# Fitting a minibinder to FliS, swap by swap

An arginine stands out from one helix of the bacterial flagellar protein FliS. Its long side chain offers both a hydrocarbon stem and a charged tip, and our 89-residue starting minibinder meets it with all three helices.

The FliS target: MSQTYYEENPAELDRWLRRCDEVLALLDCALRGCHTRSHPVVQESLRESMQCLELASEDIAGRVLGILDFCITESEQGRFDEAAEALADLKESWTEAIASIRRDRNRAANFN

The starting binder: RRRRRRRRRRFFSLRGLIIIEFAIELLEAFLKLFRRHRLRRLADIAEEAIDEYEDVLDRGDVDALEEVDRKFESIFEAFQEFIRRRRRR

In silico complex, binder last:
Amino acid sequence: MSQTYYEENPAELDRWLRRCDEVLALLDCALRGCHTRSHPVVQESLRESMQCLELASEDIAGRVLGILDFCITESEQGRFDEAAEALADLKESWTEAIASIRRDRNRAANFN
Amino acid sequence: RRRRRRRRRRFFSLRGLIIIEFAIELLEAFLKLFRRHRLRRLADIAEEAIDEYEDVLDRGDVDALEEVDRKFESIFEAFQEFIRRRRRR
């Protein structure tokens, strides 16, 4: 019974990966806000990314929130370079996580 | 990371694998932040949590997952206090 619990829903995964791509685009917007020293752009971009994440997965959204809140706080205090460094690190990690999930899906699709 | 080359993670649903893989990568981002701000205790805990998540994936030890998740939650709570201090100028 429980063994098939680990089977996947390909359509749901594809929707989820598209949400993750939207998050990446919003992180890029926030990085541009840091480069232009605009706290409102950083805050708006990151708040929109949090809304997008909550639609995809509450578990992941809750864990990402800490770094996003840090970046909003740093930009509010004028520390845009600190915010940019954290955002760049998050973007790199997000990209690697998506790549890892895509590799796992491809191995499953190539059944053995 | 060469340890991520482990195969046949059939003991986890896709949802479970996604959560664990994101937890690992998110902890990597936290680790870099903690090191930059000289938060050594949090950096040590994050490194330990990453290793424990990778061990969970390698061994399929779902019982250990709950403990590692609690460890990650404690990092998040301590980090919130750090953020509060950054607001006060």
């Amino acid at each position: 019974m429980s063994q098939t619990y680990y089977e996947e829903n390909p359509a749901e995964l594809d929707r989820w990966l598209r949400r993750c791509d939207e998050v990446l685009a919003l992180l890029d917007c926030a990085l541009r806000g840091c480069h232009t020293r605009s706290h409102p752009v950083v805050q708006e971009s990151l708040r929109e990314s949090m809304q997008c994440l909550e639609l995809a997965s509450e578990d992941i959204a809750g864990r990402v929130l800490g770094i996003l809140d840090f970046c909003i706080t740093e930009s509010e205090q004028g520390r845009f370079d600190e915010a940019a460094e954290a955002l760049a690190d998050l973007k790199e990690s997000w990209t690697e996580a998506i790549a890892s999930i895509r590799r796992d899906r491809n191995r499953a699709a190539n059944f053995n | 990371r060469r340890r991520r080359r482990r195969r046949r993670r059939r003991f986890f649903s896709l949802r479970g694998l996604i959560i664990i893989e994101f937890a690992i990568e998110l902890l990597e981002a936290f680790l870099k932040l903690f090191r930059r701000h000289r938060l050594r205790r949090l950096a040590d805990i994050a490194e330990e949590a990453i290793d424990e998540y990778e061990d969970v994936l390698d061994r399929g030890d779902v019982d250990a997952l709950e403990e590692v998740d609690r460890k990650f939650e404690s990092i998040f709570e301590a980090f919130q206090e750090f953020i509060r201090r950054r607001r006060r100028r």

The structures and binding effects described here all come from computation, and none has been measured. Each step makes a few swaps in the best design so far and is compared with that design.

## Step 1: L14Y + I83L

What happens with tyrosine early in binder helix 1 and leucine in helix 3?

Prediction: Affinity is expected to stay about the same, so the starting design stands. Binder Y14 keeps target L13 but loses E8, while binder L83 keeps target D69 and F70 but loses T73. Both retain part of their packing, which may be enough.

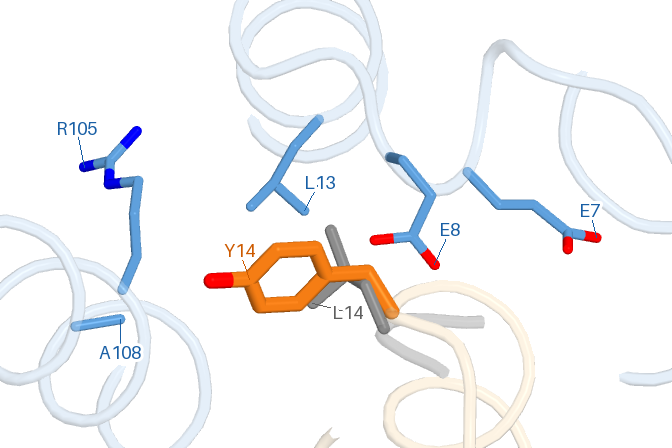
L14Y, with the old side chain in gray, the new in orange, and target residues including E8 and L13 in blue. Only one of the repeated predictions is pictured each time, with dashes for its possible hydrogen bonds; only those that persist from model to model count as bonds in the text.

## Step 2: L14Y + E25D + D69Y

How does that tyrosine fare alongside changes to two binder acids?

Prediction: This is a far poorer predicted binder. Binder D69 loses its salt bridge to target R63, the central arginine, and binder Y53 loses its hydrogen bond there. The shorter D25 stops touching target E96. Since L14Y is tolerated in step 1, the other two swaps are likelier causes.

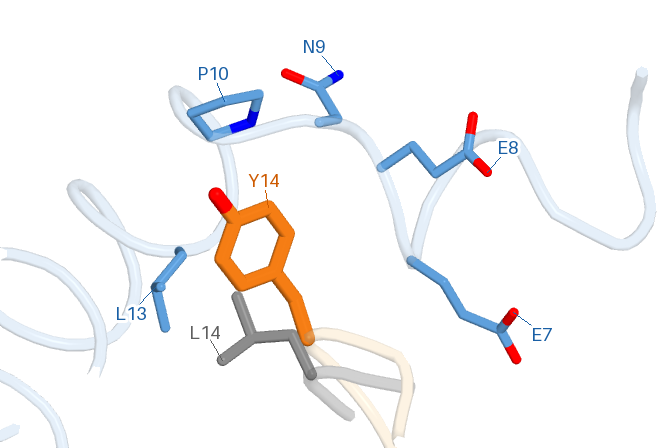
L14Y beside target E7, E8 and L13.

## Step 3: R4L + E25D + A29S

What if the shorter acid comes with a nearby serine and a loop leucine?

Prediction: The modelled interface deteriorates sharply. Binder D25 gives up target E96, A97 and a backbone hydrogen bond with S93. Binder S29 bonds to target S93 but leaves D89, and position 4 has no lasting contact either way. The new bond apparently cannot repay the losses.

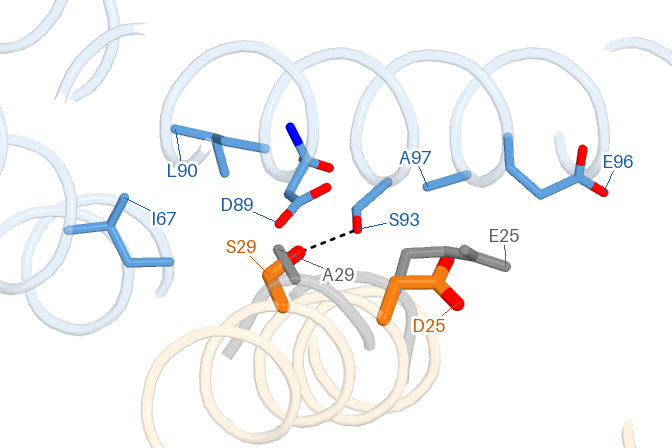
E25D and A29S near target D89, S93, E96 and A97.

## Step 4: E21D + F22S + L26H

How does FliS respond to a more polar helix 1?

Prediction: The swaps are expected to reduce affinity greatly. Binder F22 nestles among target W16, I60, W94, A97 and I101, whereas serine reaches only I60. Binder D21 loses the hydrogen bond to target S100, and H26 trades target R63 for W94. Emptying a hydrophobic pocket is a plausible cause, though it is not isolated here.

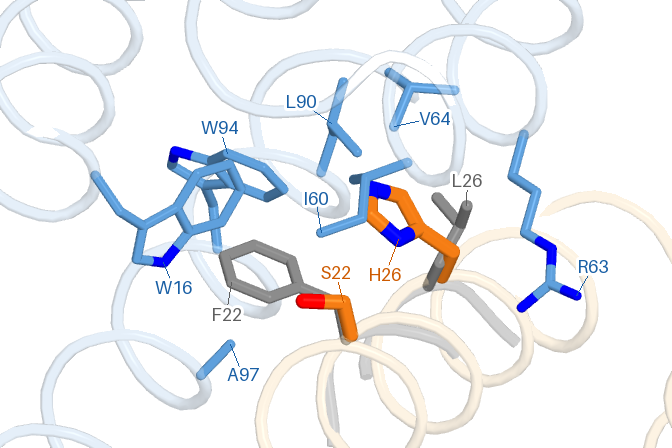
F22S and L26H among target W16, I60, V64 and W94.

## Step 5: F12V + L14H + R87L

What comes of changing both ends of the interface?

Prediction: The predicted effect is strongly negative, and the binder shifts position. Binder R87 has a salt bridge to target D69 and a hydrogen bond to T73, neither of which leucine can supply. At the other end, V12 loses target Y6 and H14 loses target L13. The movement makes the blame hard to divide.

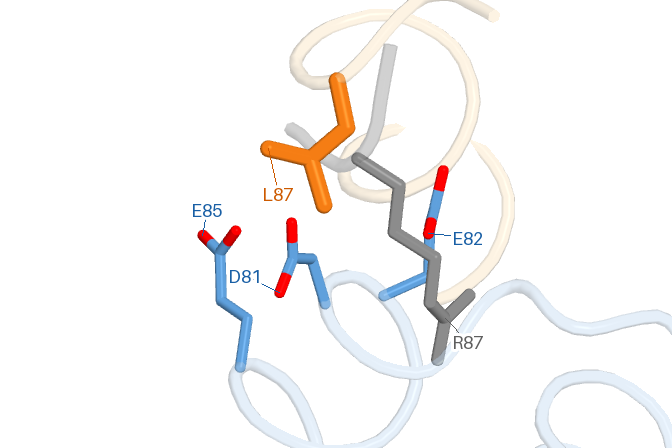
R87L with target D81, E82 and E85, the old binder overlaid on the new pose.

## Step 6: F22Y + L26F + R89N

What do two bulkier core residues and a terminal asparagine do?

Prediction: They are predicted to destabilize the complex. Binder Y22 keeps all of phenylalanine's partners, F26 adds target I60, L90 and W94, and position 89 still just grazes target Q77. The contacts alone do not explain the decline, although a buried hydroxyl or crowding might.

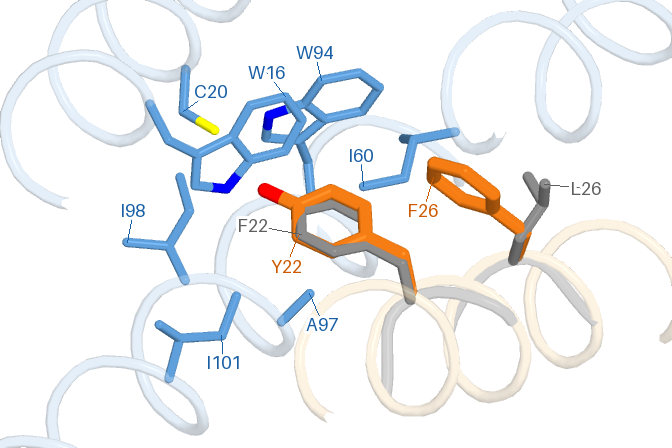
F22Y and L26F with target W16, I60, W94 and I101.

## Step 7: S13Y + A29D + R86L

What follows from adding a ring and an acid while removing an arginine?

Prediction: The result is a much poorer predicted binder. Binder L86 touches target F70 but forfeits the salt bridge to E74 and the backbone hydrogen bond with R79. Binder D29 bonds to target S93 yet lies against D89, where like charges may repel. Binder Y13 loses target Y6.

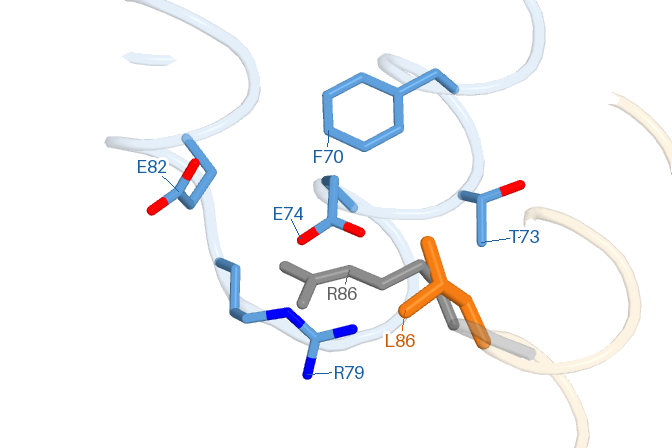
R86L near target F70, E74 and R79.

## Step 8: L26H + F82W

How does histidine at 26 behave when paired with a larger ring in helix 3?

Prediction: The modelled interface deteriorates. Binder H26 again leaves target R63 and sits against V64 and W94, oily surroundings that probably suit a polar ring poorly. Binder W82 keeps target F70, but neighbouring I83 loses target D69, so either swap could contribute.

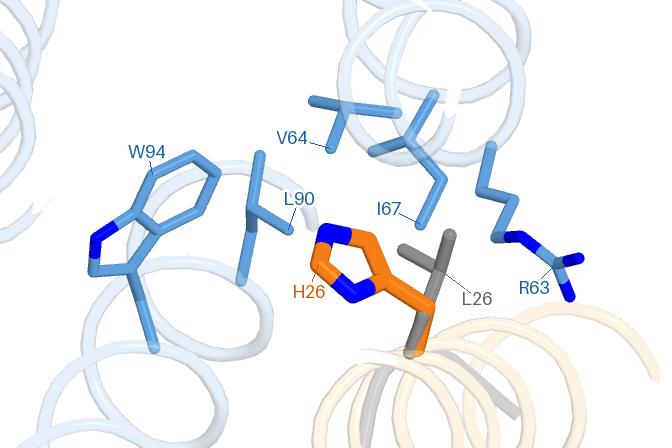
L26H beside target R63, V64 and W94.

## Step 9: F22I + L26M + R87Y

What about different hydrophobic shapes in the core, plus tyrosine at 87?

Prediction: A large drop in affinity is expected. The binder cannot be placed reliably on FliS, so its new contacts are unknown. The swaps remove its pocket-filling F22 ring and the charge that pairs with target D69, and either loss may matter.

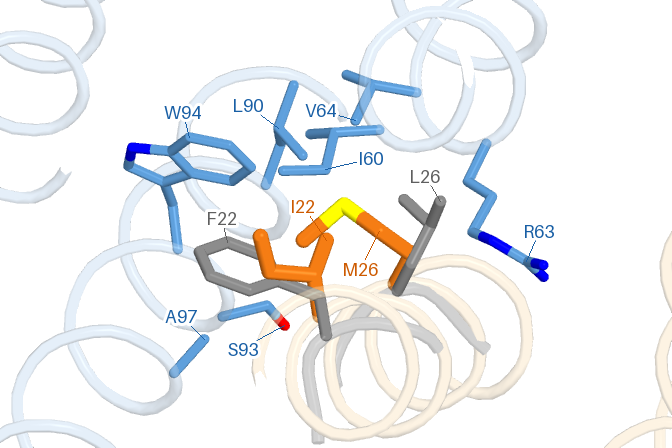
F22I and L26M with target I60, V64, W94 and A97.

## Step 10: F12E + I18L + R89Y

How does a leucine at 18 fare with two loop swaps?

Prediction: The predicted effect is roughly neutral, and the starting design stays. Binder L18 covers target W16 and I101 just as isoleucine does, suggesting that either branching pattern fits. Binder E12 loses target Y6 and Y89 finds no lasting partner, at little apparent cost.

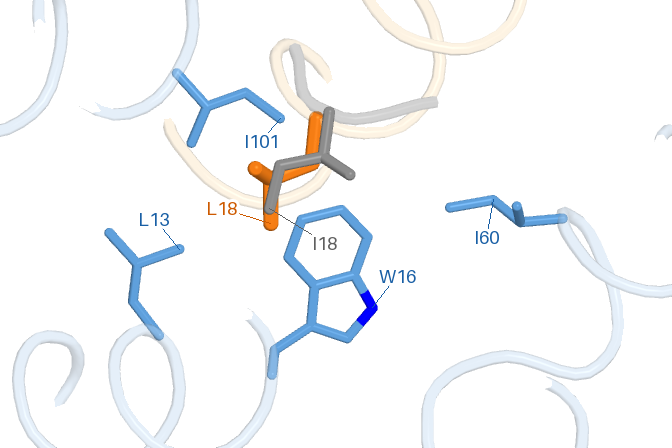
I18L beside target L13, W16, I60 and I101.

## Step 11: F12V + S13A

What does trimming the binder's opening loop do?

Prediction: Modelled binding hardly changes, and the swaps are not kept. Both binder positions lose target Y6, and binder L14 slips away from target L13. These peripheral contacts seem dispensable, which also makes F12V an unlikely sole cause of the decline in step 5.

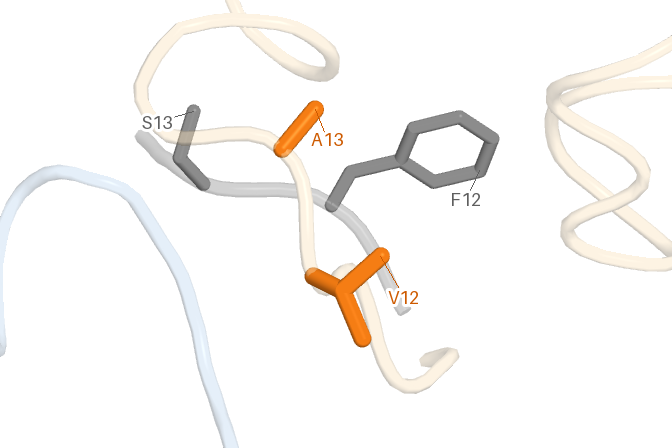
F12V and S13A, the old binder overlaid on the new pose, with no target residue close enough to draw.

## Step 12: R15S + I83T

What do small hydroxyl-bearing residues bring to helices 1 and 3?

Prediction: This is a better predicted binder and becomes the best design so far. Binder T83 keeps target D69, F70 and T73, while S15 drops a faint contact with target E12. The contacts offer no clear explanation. Threonine may suit its partly polar surroundings, but neither swap is tested alone.

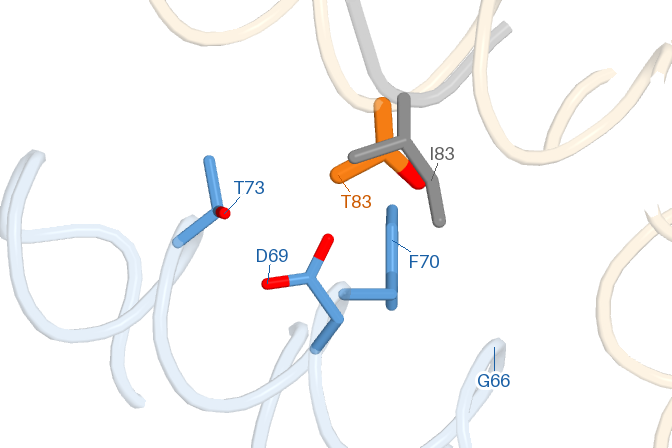
I83T against target G66, D69, F70 and T73.

## Step 13: F72E + F76W

What if one helix 3 phenylalanine becomes an acid and another grows?

Prediction: Expected affinity is about level, so neither swap carries forward. Binder E72 replaces packing against target R63 with a salt bridge, and W76 keeps target L65 but loses G66. The arginine seems able to accept either a ring or a countercharge from position 72.

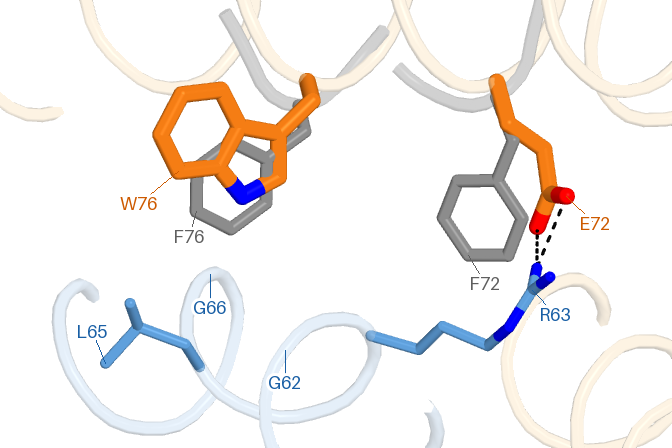
F72E and F76W near target R63, L65 and G66.

## Step 14: F11L + D69W

How does tryptophan at binder position 69 fare, together with a loop leucine?

Prediction: The pair is predicted to destabilize the complex. Binder W69 rests against target R63, but the salt bridge disappears, as does the hydrogen bond from binder Y53. Position 11 has little contact to lose. As in step 2, an aromatic residue at 69 appears to disrupt the polar network around the arginine.

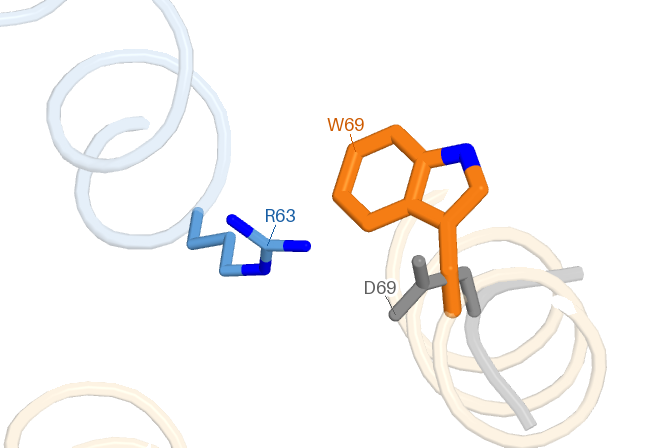
D69W next to target R63.

## Step 15: I19E + F30Y + L33I

What happens when helix 1 gains an acid, a hydroxyl and different branching?

Prediction: The modelled interface improves, and all three swaps join the best design so far. Binder E19 hydrogen-bonds to target S57, despite the like charge of nearby D59. Binder Y30 keeps target I67, adds G66 and bonds to the backbone of R63. Binder I33 extends from target F70 to I67 and A86. Adding polar bonds while preserving packing probably helps, though the credit belongs to the trio.

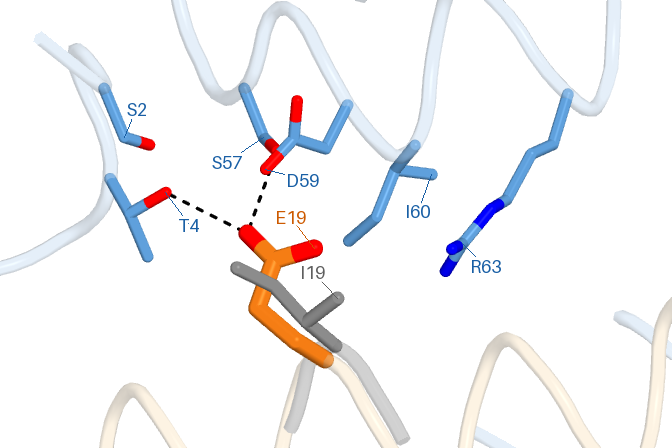
I19E near target S57, D59, I60 and R63.

## Step 16: A29Q + R36Q + F72Q

What is the effect of three glutamines?

Prediction: They are expected to reduce affinity, and the binder moves. Binder Q36 offers a hydrogen bond to target E85 in place of salt bridges to E85 and D89, while Q72 loses target R63. The larger Q29 gains target I67, L90 and a bond to the A86 backbone, apparently too little to compensate.

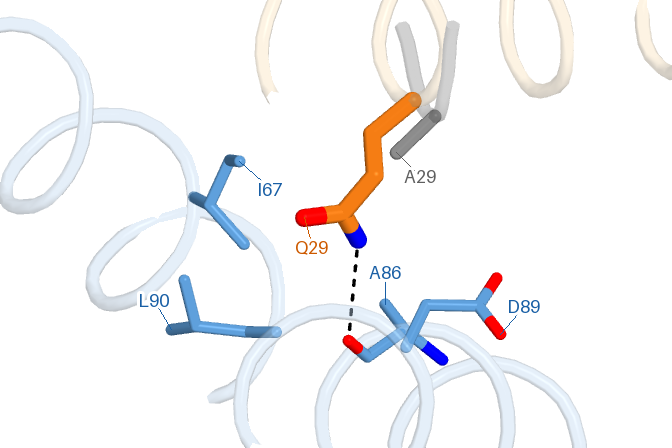
A29Q with target I67, A86, D89 and L90, the old binder overlaid on the new pose.

## Step 17: K32R + R89Q

How does arginine at 32 compare with lysine, given a glutamine at the tail?

Prediction: The complex is predicted to be about as stable, and the swaps are left behind. Binder R32 exchanges the salt bridge to target E92 for hydrogen bonds to S93 and the D89 backbone, perhaps an even trade. Binder Q89 only brushes target Q77 and R79.

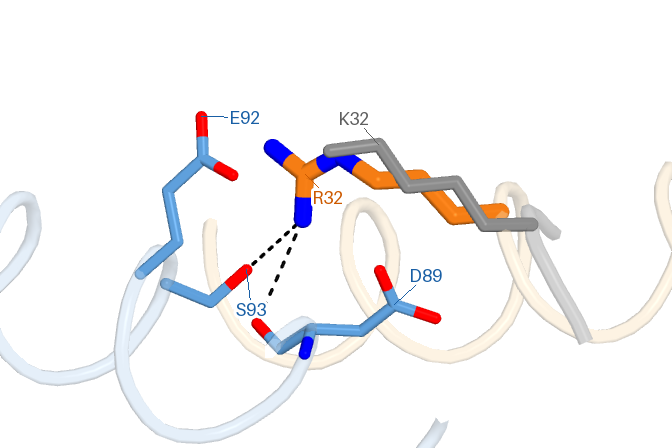
K32R beside target D89, E92 and S93.

## Step 18: E19S + F79M

What do a shorter polar residue and a flexible hydrophobic one change?

Prediction: Computed affinity is much the same, so the best design so far stays. Binder S19 hydrogen-bonds to target D59 instead of S57 and loses I60, which removing the like charge may offset. Binder M79 still covers target G66 and F70, suggesting that a ring is optional here.

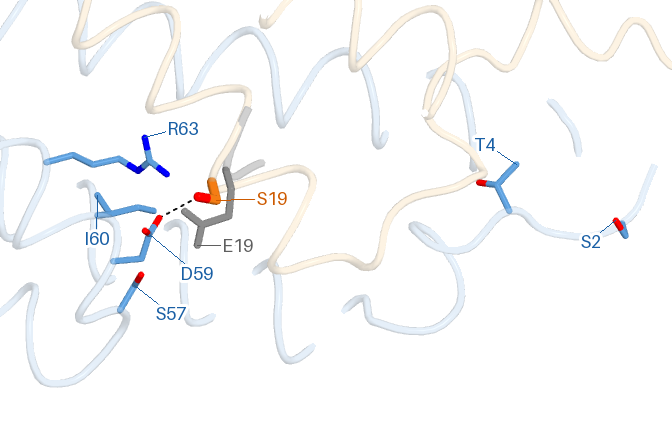
E19S near target S57, D59 and I60.

## Step 19: E21Y + R36K

What results from tyrosine at 21 and lysine at 36?

Prediction: The predicted effect is close to neutral, and neither swap is adopted. Binder Y21 moves its hydrogen bond from target S100 to D104 and removes a like-charge pairing. Binder K36 bridges to target E82 and E85 rather than E85 and D89. Either positive side chain seems to suit this acidic patch.

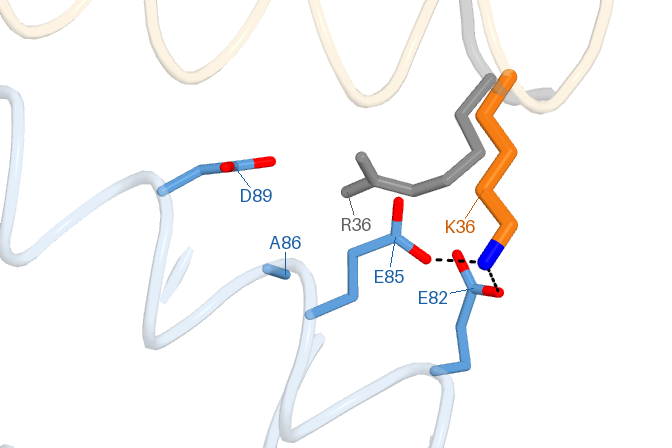
R36K facing target E82, E85 and D89.

## The design with R15S + I19E + F30Y + L33I + I83T

The best design overall comes from step 15 and includes the swaps of step 12. It is a better predicted binder than the start, with a confidently modelled interface.

Its sequence: RRRRRRRRRRFFSLSGLIEIEFAIELLEAYLKIFRRHRLRRLADIAEEAIDEYEDVLDRGDVDALEEVDRKFESIFEAFQEFTRRRRRR

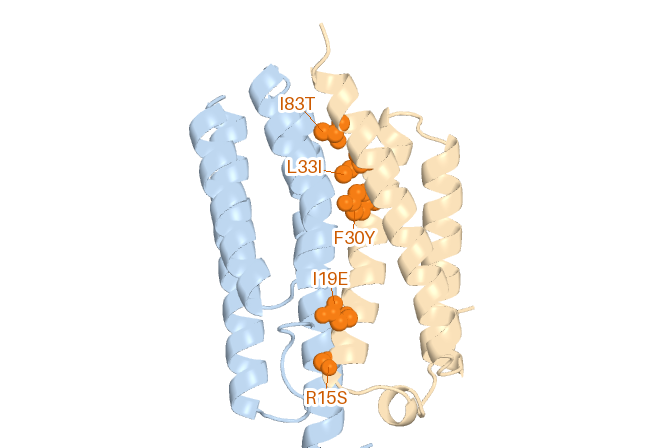
The whole final complex, with FliS in pale blue, the binder in pale orange and the side chains that differ from the start as orange spheres.

## What FliS wants from a binder

The predictions favor a hydrophobic core on binder helix 1: phenylalanine at 22 in the pocket lined by target W16 and W94, leucine at 26, and isoleucine or leucine at 18. Around target R63, they favor binder D69 and Y53 as polar partners, with phenylalanine or glutamate at 72.

Toward the edges, the preferred designs keep positive residues at binder positions 32, 36 and 86, facing target acids. Binder E19, Y30 and I33 are favored as a group, and S15 and T83 as a pair. Loop positions 12, 13 and 89 have room to vary.

Because swaps always come in combination, the warnings are inferences. The predictions argue against replacing binder F22 or L26, shortening E25, enlarging A29, putting an aromatic residue at 69, or removing the positive charge at 36, 86 or 87. Extra contacts alone are a poor guide: the favored designs keep the hydrophobic core intact and surround it with well-matched polar partners.